# Fitting a minibinder to ribosomal protein S11

The surface this binder covers is a helix and a neighbouring strand, joined by a short loop, on 30S ribosomal protein S11 from Chlamydomonadales. Small alanines line the helix, while the loop and strand offer hydrophobic side chains, exposed backbone and an aspartate. The binder is a 63-residue miniprotein that lays two helices across this patch.

Target sequence: MRRVVTEGRRAPGTALQEGIVHIQNTFNNIFITLTDKTGGIKAYTSAGIVGFRGSRKSQPLAAERAAEELAKRALNLGYGKVEVRLKGPGSNKQYAVASLAASGLTVTALADVTPTPYNGCRPPKRRRV

Starting binder: DHYYYYYIAGIANIAILAVRRLLRRPGLSPETRRRAIRQEIQFIEIARRAEERAEAERRREHQ

Predicted complex (target, then binder):
Amino acid sequence: MRRVVTEGRRAPGTALQEGIVHIQNTFNNIFITLTDKTGGIKAYTSAGIVGFRGSRKSQPLAAERAAEELAKRALNLGYGKVEVRLKGPGSNKQYAVASLAASGLTVTALADVTPTPYNGCRPPKRRRV
Amino acid sequence: DHYYYYYIAGIANIAILAVRRLLRRPGLSPETRRRAIRQEIQFIEIARRAEERAEAERRREHQ
Repeated sequence: MRRVVTEGRRAPGTALQEGIVHIQNTFNNIFITLTDKTGGIKAYTSAGIVGFRGSRKSQPLAAERAAEELAKRALNLGYGKVEVRLKGPGSNKQYAVASLAASGLTVTALADVTPTPYNGCRPPKRRRV
Repeated sequence: DHYYYYYIAGIANIAILAVRRLLRRPGLSPETRRRAIRQEIQFIEIARRAEERAEAERRREHQ
């Protein structure tokens, strides 16, 4: 007798979902978060979560491992396409992006959304508006 | 700012190299290979647009 699963699915989300990957790189850590398009958090990881400690959290390898882990979780949740938003002063964001690019997720957009501390409070050159 | 666009292009170029390394691996499924090629093309375009914007901004600032 063949048992039919009521949902007809073996895993959540049979259609590829689109999400946003937020890479926040501070001077001494990296934190990577998957959200849906409304901003709801679906997964997160960090250098600490993937096993780095102390000053090693600011190494390029920590960024690579955190991004790899986040991508694995995103794929398990049924996400296939992501936009990437970079934030923070850390110098390891590129390593996280490279790791995501090779991970099986499709990166559709890349932007740095770091707020500048000089925006609007410092005389900008030639604003005219 | 032209420096922002060179920064974005630099990150995209690093990603292109990572995707090219993946494409050289043996045993990629046809679907994985196709996805990786599409990914490479997307990052090439991101880099080209960013470099183009950076150069246009540099010319304006040079005046």

All structures and binding outcomes here are computed predictions, not measurements. Each round mutates the binder and compares the result with the reference, meaning the best design so far.

## 1. Y7→R

Y7, on the binder's first helix, lies against target D112 and hydrogen-bonds to it. Is arginine worth trying here?

Probably not: predicted binding falls sharply, and the model finds no reliable placement for the variant. Arginine could in principle pair with aspartate, but a flexible charged chain may be a poor substitute for a ring that supplies both a flat surface and a well-placed hydroxyl.

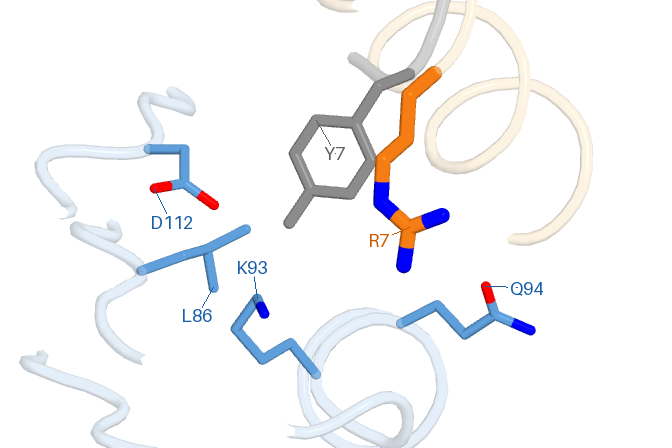
Y7→R overlaid on the earlier pose near target K93, Q94 and D112, with the old side chain gray, the new one orange and target residues blue. Here and below, any dashes link polar atoms that lie close in one sampled model; some don't hold up in repeat predictions, and the text doesn't count them.

## 2. Y4→N + Q39→E

Binder Y4 touches target D112 and hydrogen-bonds to its backbone. Q39, on the second helix, bonds to the backbone of target L105 and V107. With both changed, does the design bind better or worse than the reference?

Much worse, by prediction, with no trustworthy docking. Asparagine lacks tyrosine's reach, and glutamate cannot donate hydrogen bonds as glutamine does. Either could be responsible.

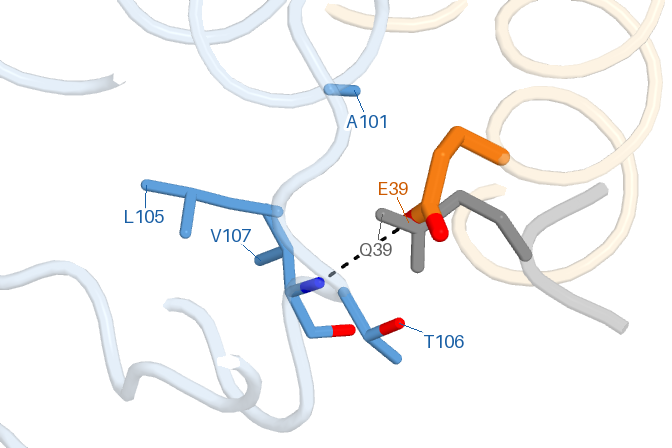
Q39→E beside target A101, L105, T106 and V107.

## 3. Y4→N + R35→L

Binder Y4 meets target D112 at one end of the site, and R35, on the second helix, rests against target G104 at the other. Would changing both disrupt binding?

Yes, severe disruption is predicted, and the complex is uncertain. Y4→N is shared with the previous round, which makes it a suspect, but neither round separates it from its partner.

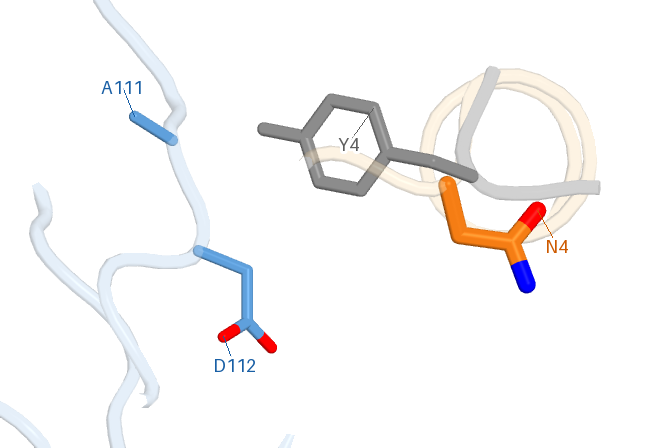
Y4→N overlaid on the earlier pose, near target A111 and D112.

## 4. A12→R + R35→Q

A12, on the binder's first helix, only grazes target L110, while R35 leans on target G104. Is this exchange worth making?

Probably not. Expected binding drops steeply, and no convincing arrangement emerges. Arginine may be too bulky for position 12, though shortening R35 could also contribute.

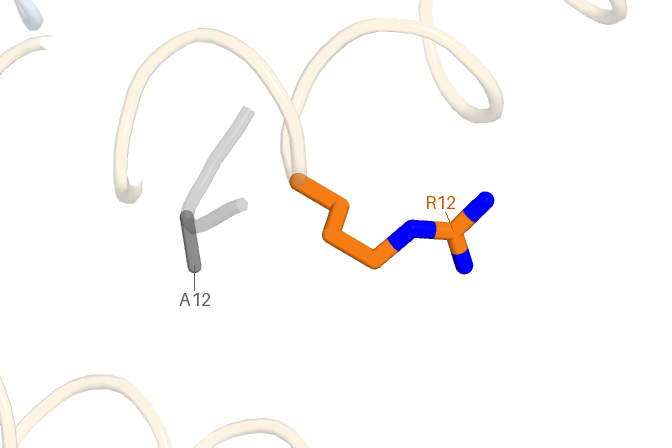
A12→R overlaid on the earlier pose, with no target residue close enough to draw.

## 5. L22→P

L22, late in the binder's first helix, covers target A102. Is binding better or worse with proline?

It is predicted to be far worse, and the binder's position becomes unclear. Proline has no backbone NH to continue the helix's hydrogen bonding, so it may distort the helix as well as remove a hydrophobic contact.

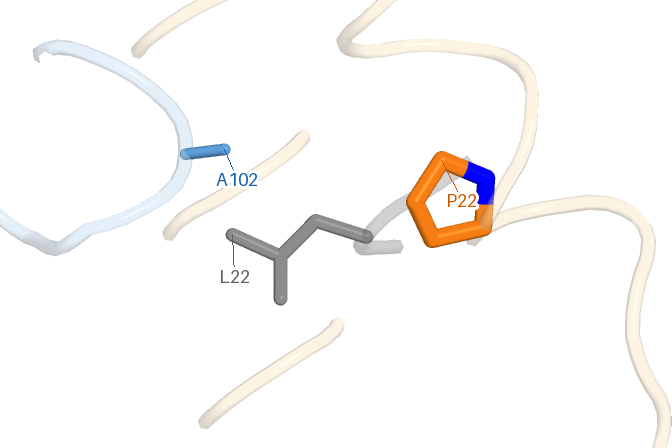
L22→P next to target A102.

## 6. A18→L

Binder A18 sits against A98 on the target helix. Would leucine disrupt binding?

Yes, the predicted loss is large, with no dependable model of the complex. Facing alanines let helices approach closely, and leucine probably props them apart.

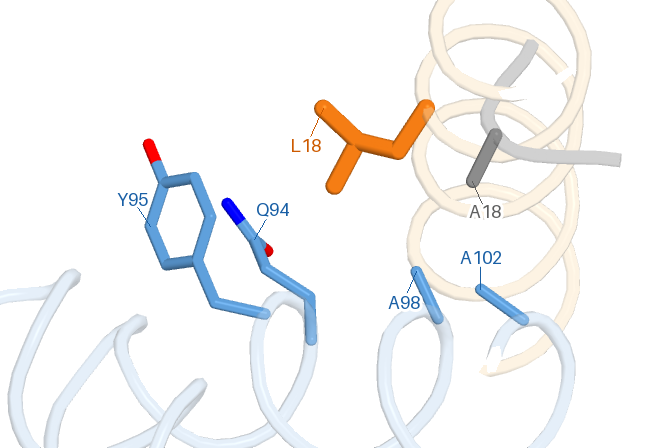
A18→L facing target Q94, Y95, A98 and A102.

## 7. I14→F

I14, midway along the binder's first helix, only brushes target Q94 and A98. Is phenylalanine worth it?

Probably, yes. A gain in binding is predicted, and this design becomes the reference. The ring settles against target Q94, Y95 and A98, apparently covering surface that isoleucine cannot reach. The gain comes even though binder Q39 loses its hydrogen bond to the target's L105 backbone.

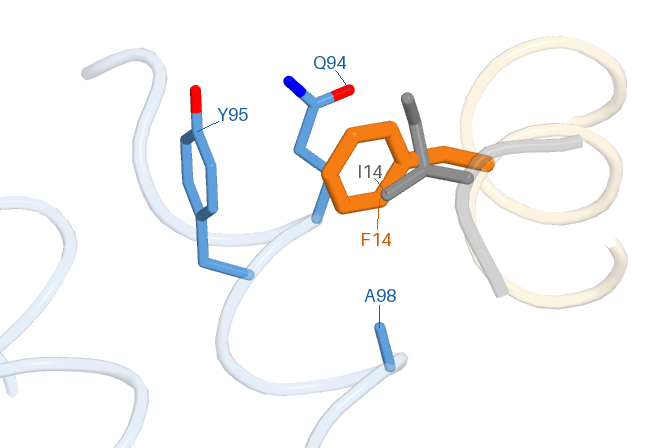
I14→F beside target Q94, Y95 and A98.

## 8. F14→E

Binder F14 now spans target Q94, Y95 and A98. With glutamate in its place, does the binder hold the target better or worse than the reference does?

Worse, the prediction says. E14 keeps only target Q94, and the binder shifts, picking up contacts with target L86, L110 and A102. These do not seem to compensate for replacing a ring with a charge beside the target's tyrosine and alanine.

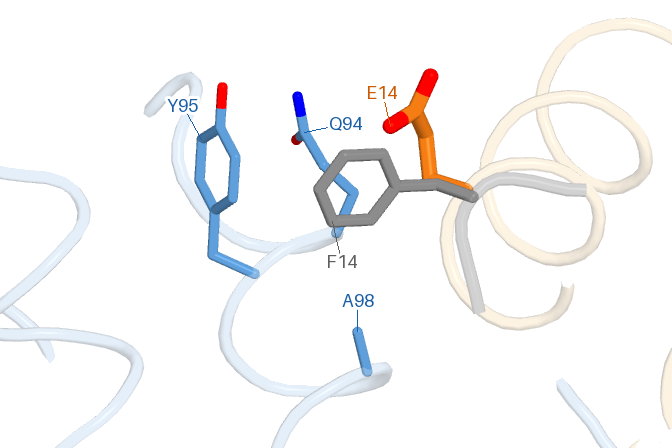
F14→E with target Q94, Y95 and A98.

## 9. A12→Q

Binder A12 makes only glancing contact with target L110. Would glutamine disrupt binding?

Yes, heavily, according to the model, which cannot place the variant with confidence. So faint a contact does not explain this. Together with round 4, the result suggests that position 12 tolerates long polar side chains poorly.

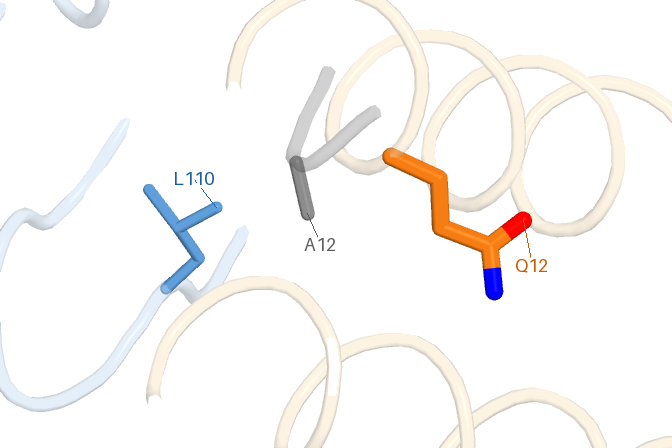
A12→Q overlaid on the earlier pose near target L110.

## 10. A18→L

With F14 in place, binder A18 only skims target A98. Is leucine worthwhile in this setting?

Probably not, since predicted binding falls a long way. L18 does reach target A98, and binder I8 gains target L110, but F14 loses A98 and Q39 loses its packing against target V107. The extra bulk seems to make its own contact at the expense of others.

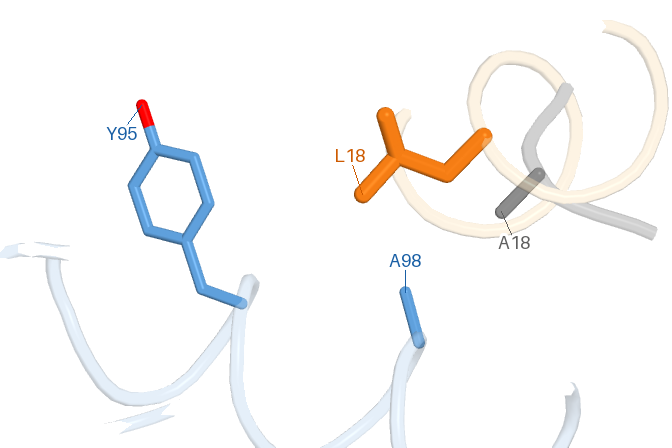
A18→L near target Y95 and A98.

## 11. Y3→F + F14→D

Y3, near the binder's N-terminus, has no lasting target contact, whereas F14 covers target Q94, Y95 and A98. Is the double mutant better or worse?

Far worse in the prediction, and its docking is unresolved. Given round 8, the short, charged aspartate is the likelier cause, although Y3→F is not tested alone.

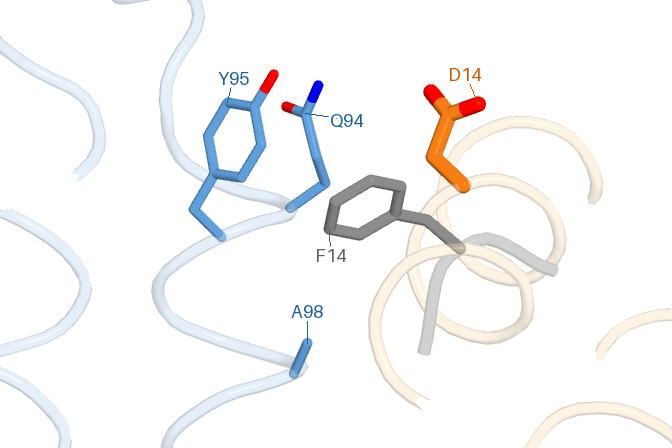
F14→D beside target Q94, Y95 and A98.

## 12. Q39→L

Binder Q39 nestles against target A101, T106 and V107 and hydrogen-bonds to the V107 backbone. Would leucine disrupt binding?

Yes, a major loss is expected. L39 touches target A101, L105 and T106, and binder Y4 and Y5 pick up target R2, but the link to V107 is gone. Leucine is close to glutamine in size yet has no polar group to offer the backbone, which is the probable cost.

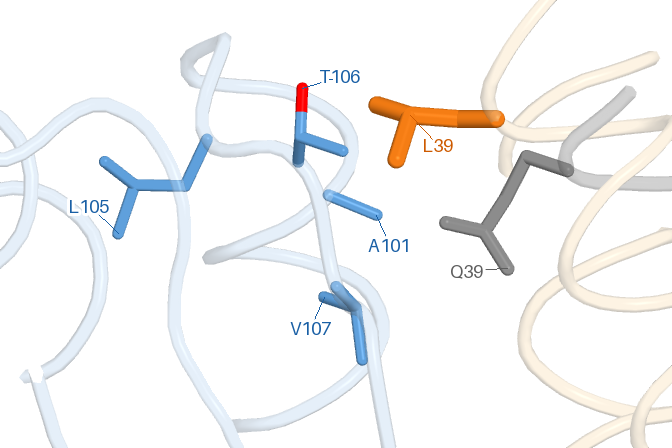
Q39→L among target A101, L105, T106 and V107.

## 13. Y5→K

Y5, early in the binder's first helix, makes no consistent contact with the target. Is lysine worth a try?

Not for binding: little change is expected, and the reference stays. K5 also remains clear of the target. Binder Y4 loses its hold on target D112 without an evident penalty, so that contact may be less important than rounds 2 and 3 suggest.

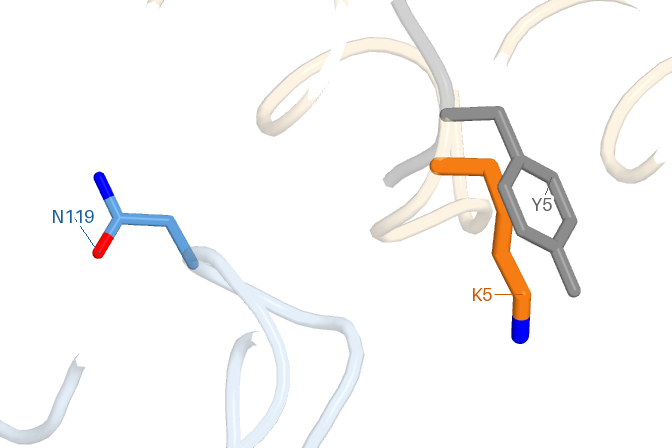
Y5→K with target N119.

## 14. I46→M

I46, on the binder's second helix, rests on target L110. Does the methionine version bind better or worse?

Much better, by prediction, making this the new reference. M46 stretches along target V107, T108, A109 and L110. Its unbranched, flexible chain probably follows the strand more closely than isoleucine can. Elsewhere, binder A18 and L22 regain contact with target A98 and A102, and R35 bonds to the target's A101 backbone.

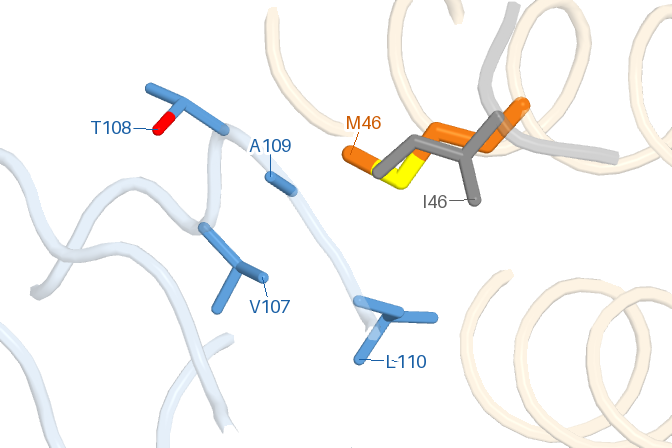
I46→M alongside target V107, T108, A109 and L110.

## 15. F14→W + E61→F

Binder F14 lies across target Q94, Y95 and A98, while E61, near the binder's C-terminus, has no regular target partner. Would these two aromatics disrupt binding?

Yes, predicted binding weakens greatly. W14 keeps target Q94 and Y95 but loses A98, and binder R35 lets go of target A101, G104 and L105. F61 stays away from the interface. Tryptophan may be too large for this spot, though the pairing leaves that unproven.

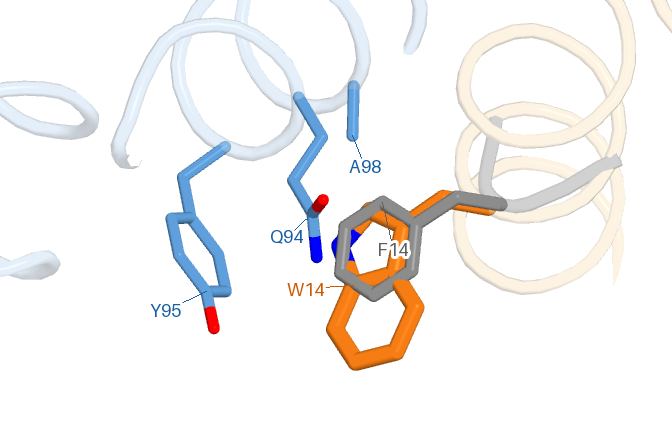
F14→W beside target Q94, Y95 and A98.

## 16. Q39→R

Binder Q39 touches target A101 and T106 and bonds to the backbone of target V107. Is arginine, another hydrogen-bond donor, worth it?

Probably not, as binding is predicted to fall. R39 bonds to the target's A101 backbone and touches G104 and T106, while binder R35 loses its contacts in that area. The longer chain seems to displace its neighbour and, like leucine, gives up target V107.

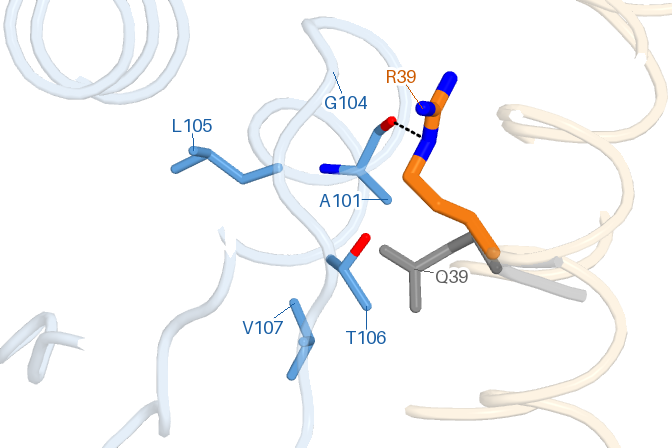
Q39→R near target A101, G104, L105, T106 and V107.

## 17. Q42→I + F43→M

On the binder's second helix, Q42 lightly touches target T106, V107 and T108, and F43 presses against target V97, A101 and V107. Is binding better or worse with both replaced?

Better, the model predicts, and the pair joins the reference. The contacts do not readily explain why. I42 remains peripheral, M43 only grazes target V107 and L110, and R35 loses its backbone hydrogen bonds. Binder V19 does gain target A101, so a slimmer residue at 43 may let the first helix settle closer, but neither mutation can be credited alone.

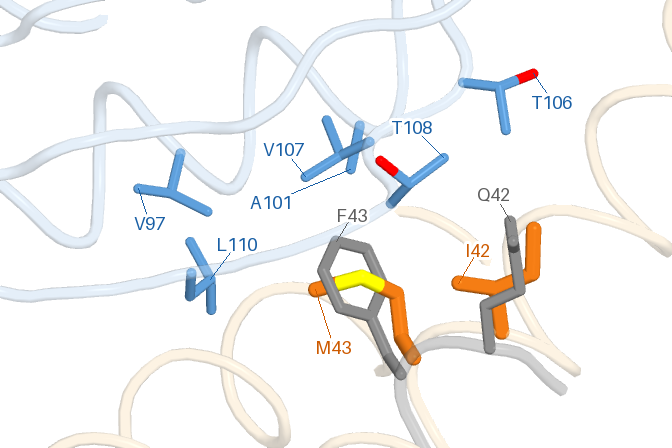
Q42→I + F43→M near target V97, A101, T106, V107, T108 and L110.

## 18. I42→W

Binder I42 hovers at the edge of target T106, V107 and T108. Would tryptophan disrupt binding?

Yes, weaker binding is predicted. W42 reaches target E7, T106 and T108, and binder M43 and M46 gain target V107, but the whole binder shifts. The large ring may gain its contacts by pushing the helices into a less favorable position.

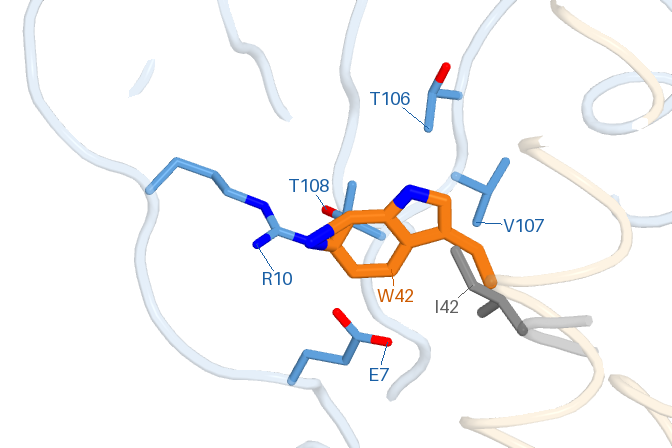
I42→W with target E7, R10, T106, V107 and T108.

## What this target wants

The best design comes from round 17 and carries I14→F + Q42→I + F43→M + I46→M. It is predicted to bind far better than the starting binder, with a confidently modelled interface.

Final binder: DHYYYYYIAGIANFAILAVRRLLRRPGLSPETRRRAIRQEIIMIEMARRAEERAEAERRREHQ

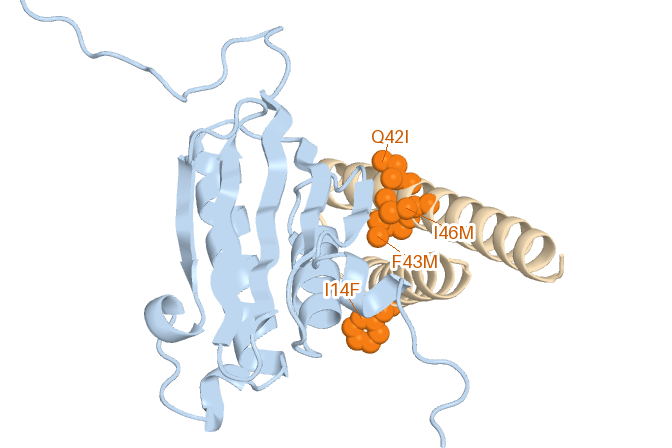
The final complex, with the target pale blue, the binder pale orange and side chains that differ from the start shown as orange spheres.

Along the target helix, the predictions favor a close hydrophobic fit. Binder F14 covers target Q94, Y95 and A98, small alanines at binder positions 15 and 18 face A98, and V19 and L22 meet target A101 and A102. Binder I8 and I11 extend this surface toward target A111, L110 and V97.

Along the target loop and strand, they favor glutamine at binder position 39 to bond with the V107 backbone, and flexible methionine at 46 to lie over T108 to L110. Isoleucine at 42 and methionine at 43 are supported only as a pair. At target D112, tyrosine is preferred to arginine at binder position 7, while the case for binder Y4 is less certain.

The predictions argue against enlarging binder A12 or A18, placing an acid at 14 or proline at 22, replacing Q39, and using tryptophan at 42 or, less certainly, at 14. A new contact appears most useful when the rest of the binder can stay seated around it.